User: A leucine on the N-terminal tail of this target, a putative flap endonuclease-1-like 5' DNA nuclease from Actinomycetes, nestles against a minibinder's first helix. How do the two fit together?

Target: MALPVLTPEQRQAALVKATEARQARAALLARLKAGELTLAQLFDRDDETAKKIKVSQALRALSGIGPTKAAALMERAGVDEKRRVGGLGAQQRRKLVEAITR

Starting binder: SEEEKEEILILLFYILIFLFEDGKISKKTLKKLLKKVVKAYENGEDLELIAYKIEDKYANEDQFDFYYEVYKSHPDKTVESVIESIEEILS

Here is the predicted structure of the unmutated complex.
């Protein structure tokens, strides 16, 4: 079974775009950490960058939320530890946002 | 949506084949995971979550993003062609 053959140029373009996607997600997480973007605002975005952010990383970007607290919040909201923002249901989003604002 | 399920199936195929070619999984593991993916697709299971669990276990974020961009650059792949390829590998 053979994969599609990519020229060196096509492979390099895919690598550049993948790097750009990772950088875009990091920039959104930095804004969240800086308080320039709220968790609710992140969850309301429809762009691919926001949708592919790990929920655990988003929670841990918030002040006072480390790995243990993030995991507990996700467990209470019924959110799998590998879930990305784009895969959250409305109730899960609501539970997480309410938990971090109270 | 059915269109999103089809796109994720094609993405999972690329991920698994690249993992095999990069030596990250054996041929035996490739076949096992392909069977799991096809079964999950047929059963309407959450393929997106399966993809992220495969990423966590066998790859890293950079590798997954690369495979996703490769998939996006090959719009001529169809679910039918992917399933045919899987069946050939499993035969």
């Amino acid at each position: 079974m053979a994969l599609p053959v990519l020229t060196p140029e096509q492979r390099q373009a895919a690598l550049v775009k993948a790097t750009e996607a990772r950088q875009a997600r990091a920039a959104l997480l930095a804004r969240l950490k800086a308080g320039e973007l709220t968790l609710a605002q992140l969850f309301d975005r429809d762009d691919e960058t926001a949708k592919k952010i790990k929920v655990s990383q988003a929670l841990r970007a918030l002040s006072g939320i480390g790995p243990t607290k993030a995991a507990a919040l996700m467990e209470r909201a019924g959110v799998d530890e590998k879930r990305r923002v784009g895969g959250l249901g409305a109730q899960q989003r609501r539970k997480l946002v309410e938990a971090i604002t109270r | 949506s059915e269109e999103e399920k089809e796109e994720i199936l094609i993405l999972l195929f690329y991920i698994l084949i690249f993992l095999f070619e990069d030596g990250k999984i054996s041929k035996k593991t490739l076949k096992k995971l392909l069977k799991k993916v096809v079964k999950a697709y047929e059963n309407g299971e959450d393929l997106e979550l399966i993809a992220y669990k495969i990423e966590d276990k066998y790859a890293n974020e950079d590798q997954f993003d690369f495979y996703y961009e490769v998939y996006k650059s090959h719009p001529d792949k169809t679910v039918e062609s992917v399933i045919e390829s899987i069946e050939e590998i499993l035969s």

Advisor: All structures and binding effects here come from prediction, not laboratory measurement. That leucine is target L3. The binder's third helix faces the target's charged loop around K82, while its fourth runs along target A14, A18, R22 and R25. Each step alters the baseline, the best binder so far.

User: Binder F13 in helix 1 touches target M1. In helix 4, D62 pairs with target R22 and V70 meets target L6. Is the F13W+D62V+V70M variant worse at binding?

Advisor: No, it is predicted to be better and becomes the baseline. W13 grazes target A2, V62 rests against target R22, and M70 reaches target L6, R11 and A14. The longer methionine may fill space, though this step cannot separate the changes.

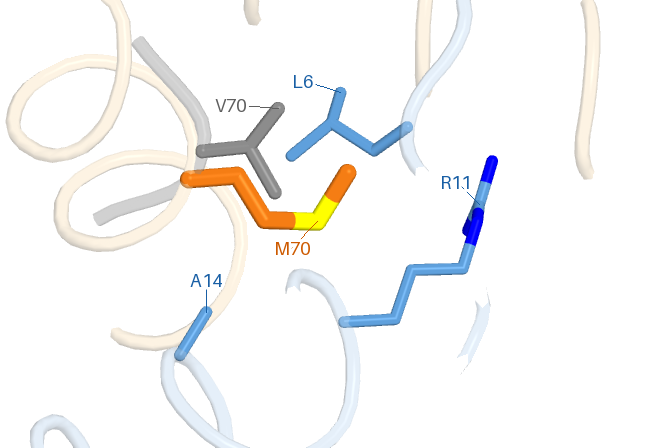
V70M beside target L6, R11 and A14, with the old side chain gray, the new one orange and target residues blue. Throughout, dashed lines are the polar contacts of just the one model drawn; some don't hold up in repeat predictions, and the text doesn't count them.

User: Binder E21 lies against target L3, Y52 in helix 3 against target R84, and V62 against target R22. What does E21S+Y52V+V62I do to binding?

Advisor: Nothing notable in the prediction, so the baseline stays. S21 only brushes target L3, V52 meets target K82 and R84, and I62 keeps target R22. Small gains and losses may cancel.

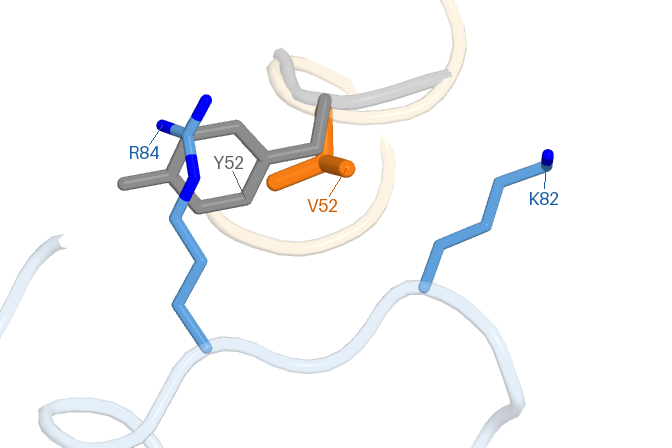
Y52V with target K82 and R84.

User: Binder S73, late in helix 4, has no lasting target contact. Does S73F impair binding?

Advisor: No, it improves predicted binding and is kept. The ring settles against target L6, Q10 and A14, probably covering a largely nonpolar patch that serine left open.

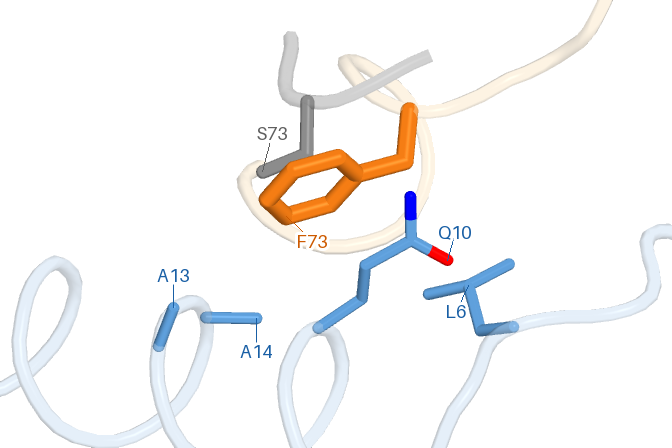
S73F with target L6, Q10, A13 and A14.

User: In helix 4, binder D65 touches target A18 and pairs with target R25. Binder E69 lies along target A14, K17 and A18, near the like-charged target E48, and binder E88 skims target M1. Is D65E+E69Q+E88L worse?

Advisor: Yes, far worse in the model, and it is dropped. E65 pairs with target R25 and K52, Q69 keeps its neighbors, and L88 drifts off the target. Those contacts hardly explain the fall, though binder K53 loses target D80 and binder Y68 loses target E48.

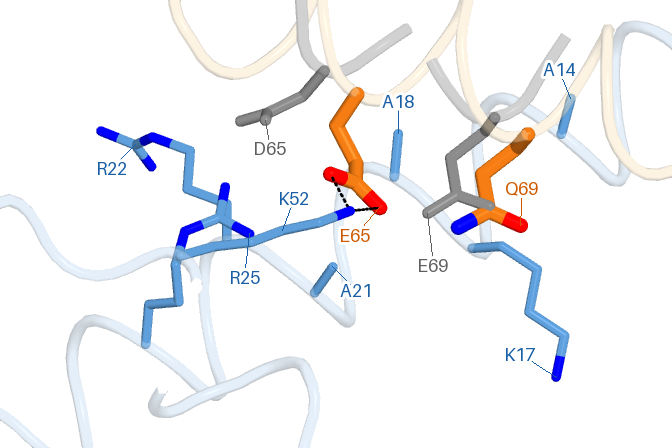
D65E+E69Q near target K17, A18, R25 and K52.

User: Binder E21 grazes target L3, and F73 covers target L6, Q10 and A14. What does E21L+F73D do?

Advisor: It weakens predicted binding, so neither change stays. L21 leans on target L3, but D73 holds nothing. A short, charged side chain probably cannot replace the ring on that patch.

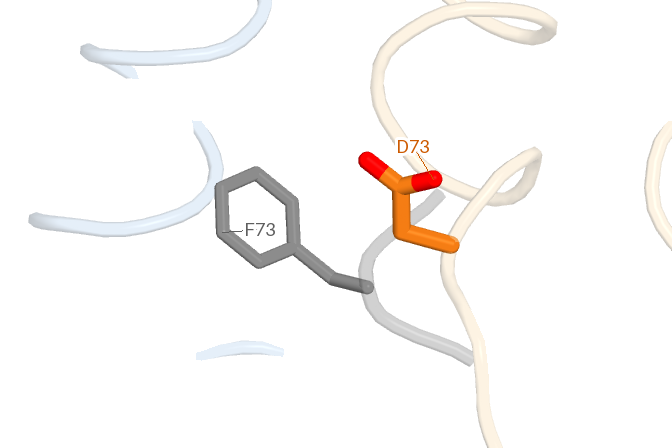
F73D, with the old binder laid onto the new pose and no target residue close enough to draw.

User: Binder E61 in helix 4 pairs with target R22 and R25, D65 with target R25, and F73 sits by target L6. Does E61Y+D65L+F73R impair binding?

Advisor: Yes, severely by prediction, and it is discarded. No reliable bound arrangement emerges. Removing acids that face arginines while replacing the ring with a charge could all contribute.

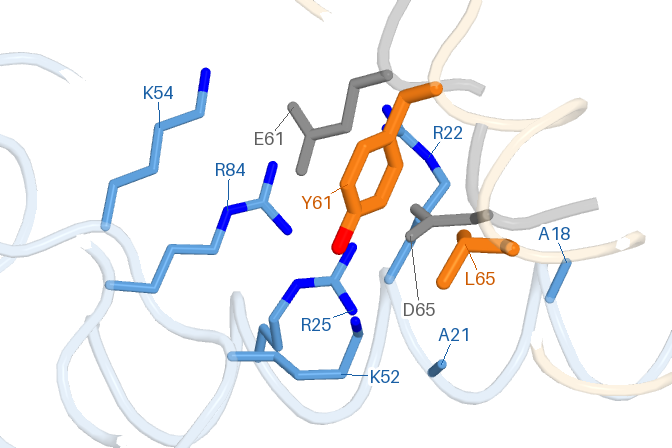
D65L+E61Y laid onto the earlier pose, near target R22, R25, K52, K54 and R84.

User: Binder Y14 in helix 1 rests on target P4. Is Y14L worse than the baseline?

Advisor: Yes, it is predicted to be much worse, so Y14 stays. The model cannot place this binder with confidence. Aromatic rings stack well on proline, and leucine may lose that fit or disturb the binder's own packing.

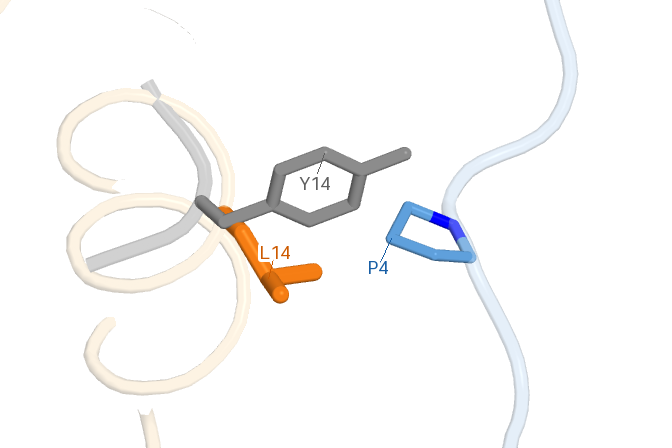
Y14L beside target P4.

User: Binder Y52 touches target R84, E61 pairs with target R22 and R25, and E69 lines target A14, K17 and A18. What does Y52N+E61Q+E69W do?

Advisor: It greatly weakens computed binding and is set aside. N52 hydrogen-bonds to target R84 and the K82 backbone, but Q61 loses its partners and W69 misses target A18. Binder Y68 and K72 also release target E48. Lost charge pairing and a bulky tryptophan are both plausible causes.

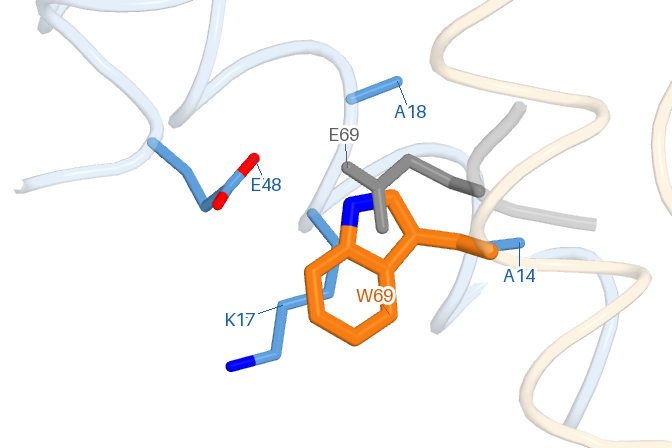
E69W with target A14, K17, A18 and E48.

User: Binder D65 sits against target A18 and forms a salt bridge with target R25. Does D65Q alone impair binding?

Advisor: Yes, predicted binding falls sharply, with no trustworthy placement, so D65 stays. Glutamine is neutral and longer. Since the glutamate variant also fared badly, albeit with other changes, length may matter as well as charge.

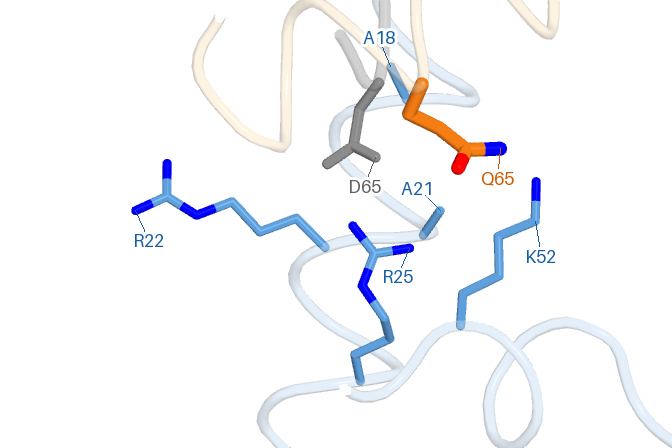
D65Q among target A18, A21, R22, R25 and K52.

User: Binder M70 contacts target L6 and R11. Is the M70V variant worse?

Advisor: Yes, far worse in the prediction, so methionine remains. Valine keeps target L6 but falls short of R11. This isolated reversal suggests that methionine's reach contributed to the first step's gain.

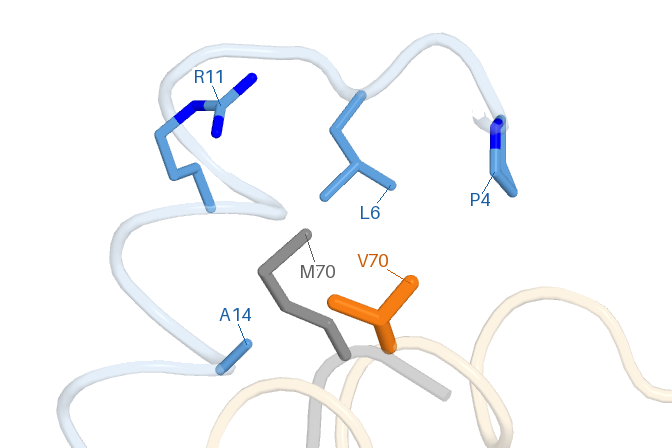
M70V with target P4, L6, R11 and A14.

User: Binder K53 in helix 3 pairs with target D80, V62 touches target R22, and S81 in helix 5 has no stable partner. What does K53Y+V62E+S81D do?

Advisor: It strengthens modelled binding and gives a new baseline. Y53 makes no persistent contact, E62 lies against target R22 without a salt bridge, and D81 meets target M1. Binder D22 also pairs with target R11. Added negative charge may suit this basic surface, but no single change can take the credit.

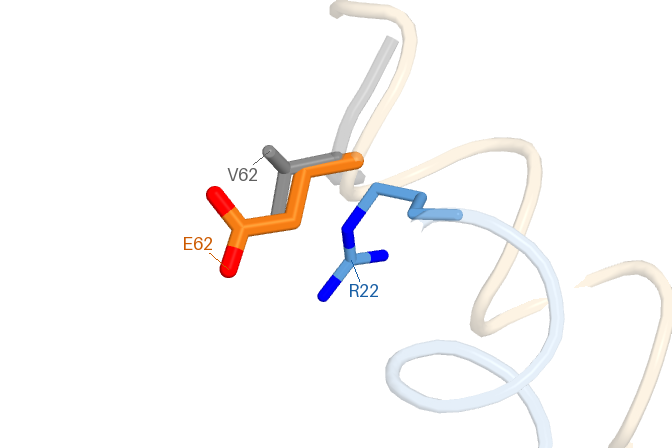
V62E beside target R22.

User: Binder Y52 now lies against target K82 and R83 and hydrogen-bonds to the target's R84 backbone. Does Y52E impair binding?

Advisor: Yes, predicted binding suffers, and tyrosine stays. E52 pairs with target R83 but sits close to target D80, while the binder's own E48 loses its bridge to R83. The new acid may merely swap one bridge for another while adding repulsion.

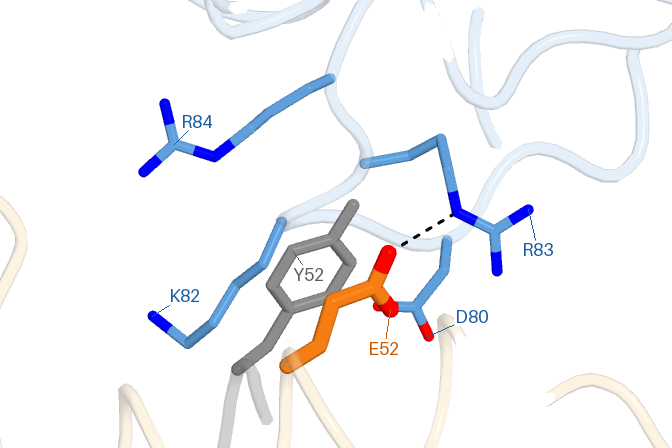
Y52E with target D80, K82, R83 and R84.

User: Binder E84 in helix 5 has no regular contact with the target. Is E84K worse?

Advisor: No, it is predicted to be equivalent, and the baseline stands. The lysine finds no partner either, which probably explains why the charge reversal is tolerated.

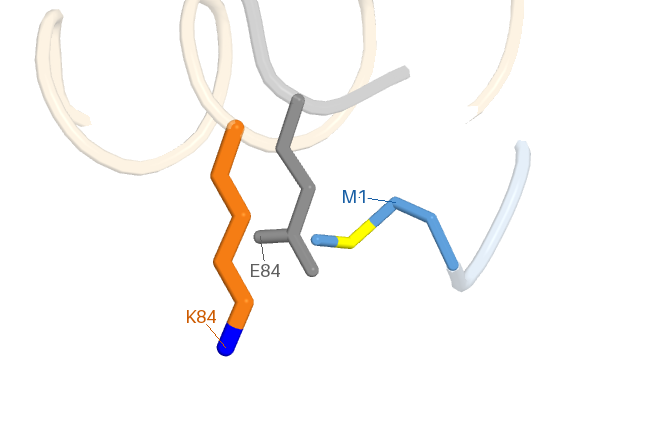
E84K with target M1.

User: Binder L49 in helix 3 touches target D80, E61 pairs with target R25, and E62 rests on target R22. What does L49T+E61D+E62K do?

Advisor: It weakens binding in the model and is not kept. T49 loses contact, D61 pairs with target K54 instead, and K62 puts a positive charge beside target R22. Lost reach and repulsion could each play a part.

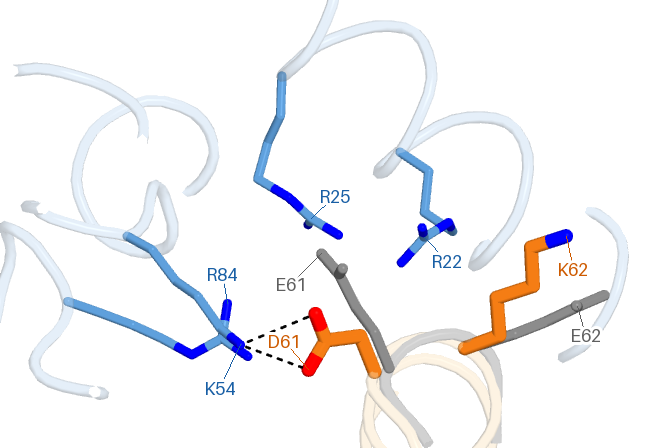
E61D+E62K near target R22, R25, K54 and R84.

User: Binder F66 in helix 4 contacts target R11, A14 and L15. In the following loop, H74 touches target L6 and hydrogen-bonds to the target's V5 backbone. Does F66W+H74Y impair binding?

Advisor: No, it improves predicted binding, and both changes carry forward. W66 keeps those contacts and adds a hydrogen bond to the target's R11 backbone. Y74 spreads across target L3, P4 and L6, bonding to the P4 backbone. Larger rings that can also donate hydrogen bonds appear to suit this region.

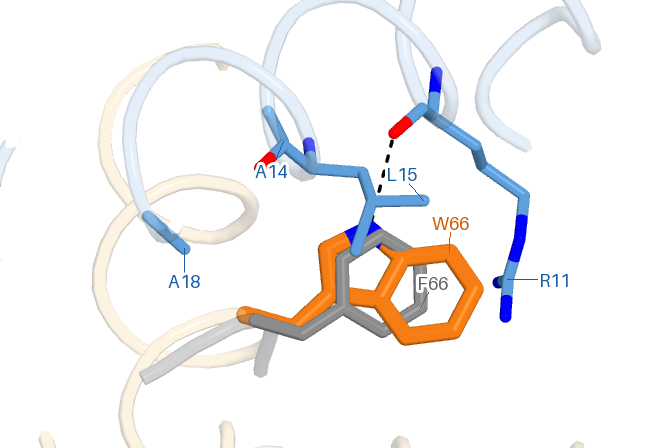
F66W with target R11, A14, L15 and A18.

User: Binder E21 brushes target L3, Y52 holds the target's K82 to R84 stretch, and W66 sits on target R11, A14 and L15. Is E21Q+Y52E+W66F worse?

Advisor: No, the prediction is about level, so the baseline is unchanged. Q21 bonds to the target's P4 backbone, E52 again lies between target D80 and R83, and F66 loses the hydrogen bond. Because Y52E alone hurt earlier, Q21 may compensate, and tryptophan may not be essential.

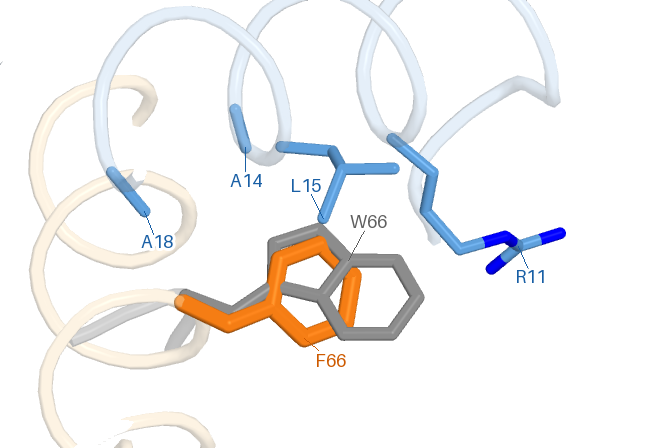
W66F with target R11, A14, L15 and A18.

User: Binder F18 in helix 1 touches target L3, M70 meets target L6, R11 and A14, and F73 covers target L6 and Q10. What does F18L+M70Y+F73N do?

Advisor: It weakens predicted binding drastically and is rejected. The model finds no dependable complex. Losing the rings at 18 and 73 may strip away nonpolar contact, and tyrosine may crowd methionine's space.

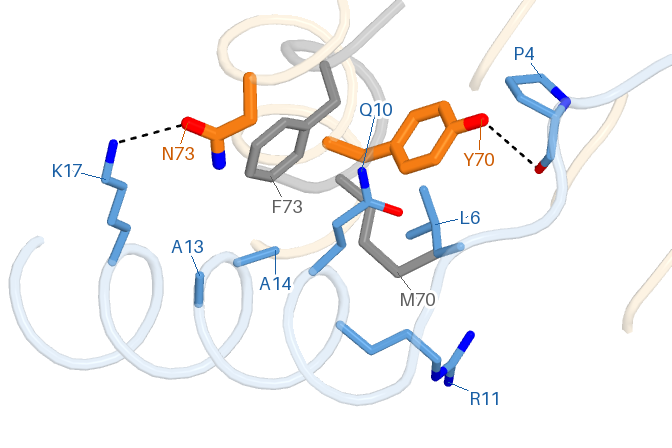
M70Y+F73N near target L6, Q10, R11 and A14.

User: Which design comes out best?

Advisor: The baseline reached with F66W+H74Y, which has a confidently modelled interface and is predicted to bind far better than the start. It carries F13W+K53Y+D62E+F66W+V70M+S73F+H74Y+S81D.

Final binder: SEEEKEEILILLWYILIFLFEDGKISKKTLKKLLKKVVKAYENGEDLELIAYYIEDKYANEEQFDWYYEMYKFYPDKTVEDVIESIEEILS

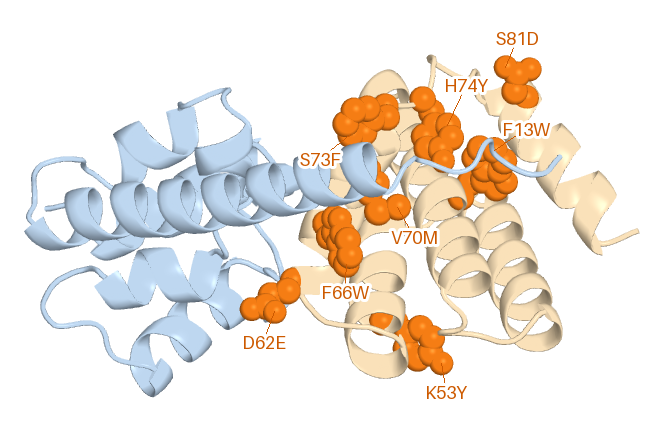
The final complex, with the target pale blue, the binder pale orange and side chains that differ from the start as orange spheres.

User: What does this target want from a binder?

Advisor: The predictions favor nonpolar cover for the target's tail and first helix. Binder W13, Y14, I17 and F18 surround target L3, while aromatics at 66, 73 and 74 and methionine at 70 cover the surface from target L3 to L15. Single changes give the firmest support to Y14, M70 and F73.

They also favor acids facing the basic region, above all binder D65 near target R22, R25 and K52, with E61 alongside. Tyrosine at binder 52 is preferred over glutamate against the target's K82 to R84 loop, though valine is tolerated in combination.

The predictions argue against shortening binder M70, removing the ring at 14 or 73, and neutralizing D65. Lengthening D65 or putting lysine at binder 62 also looks unfavorable, though both appear only alongside other changes.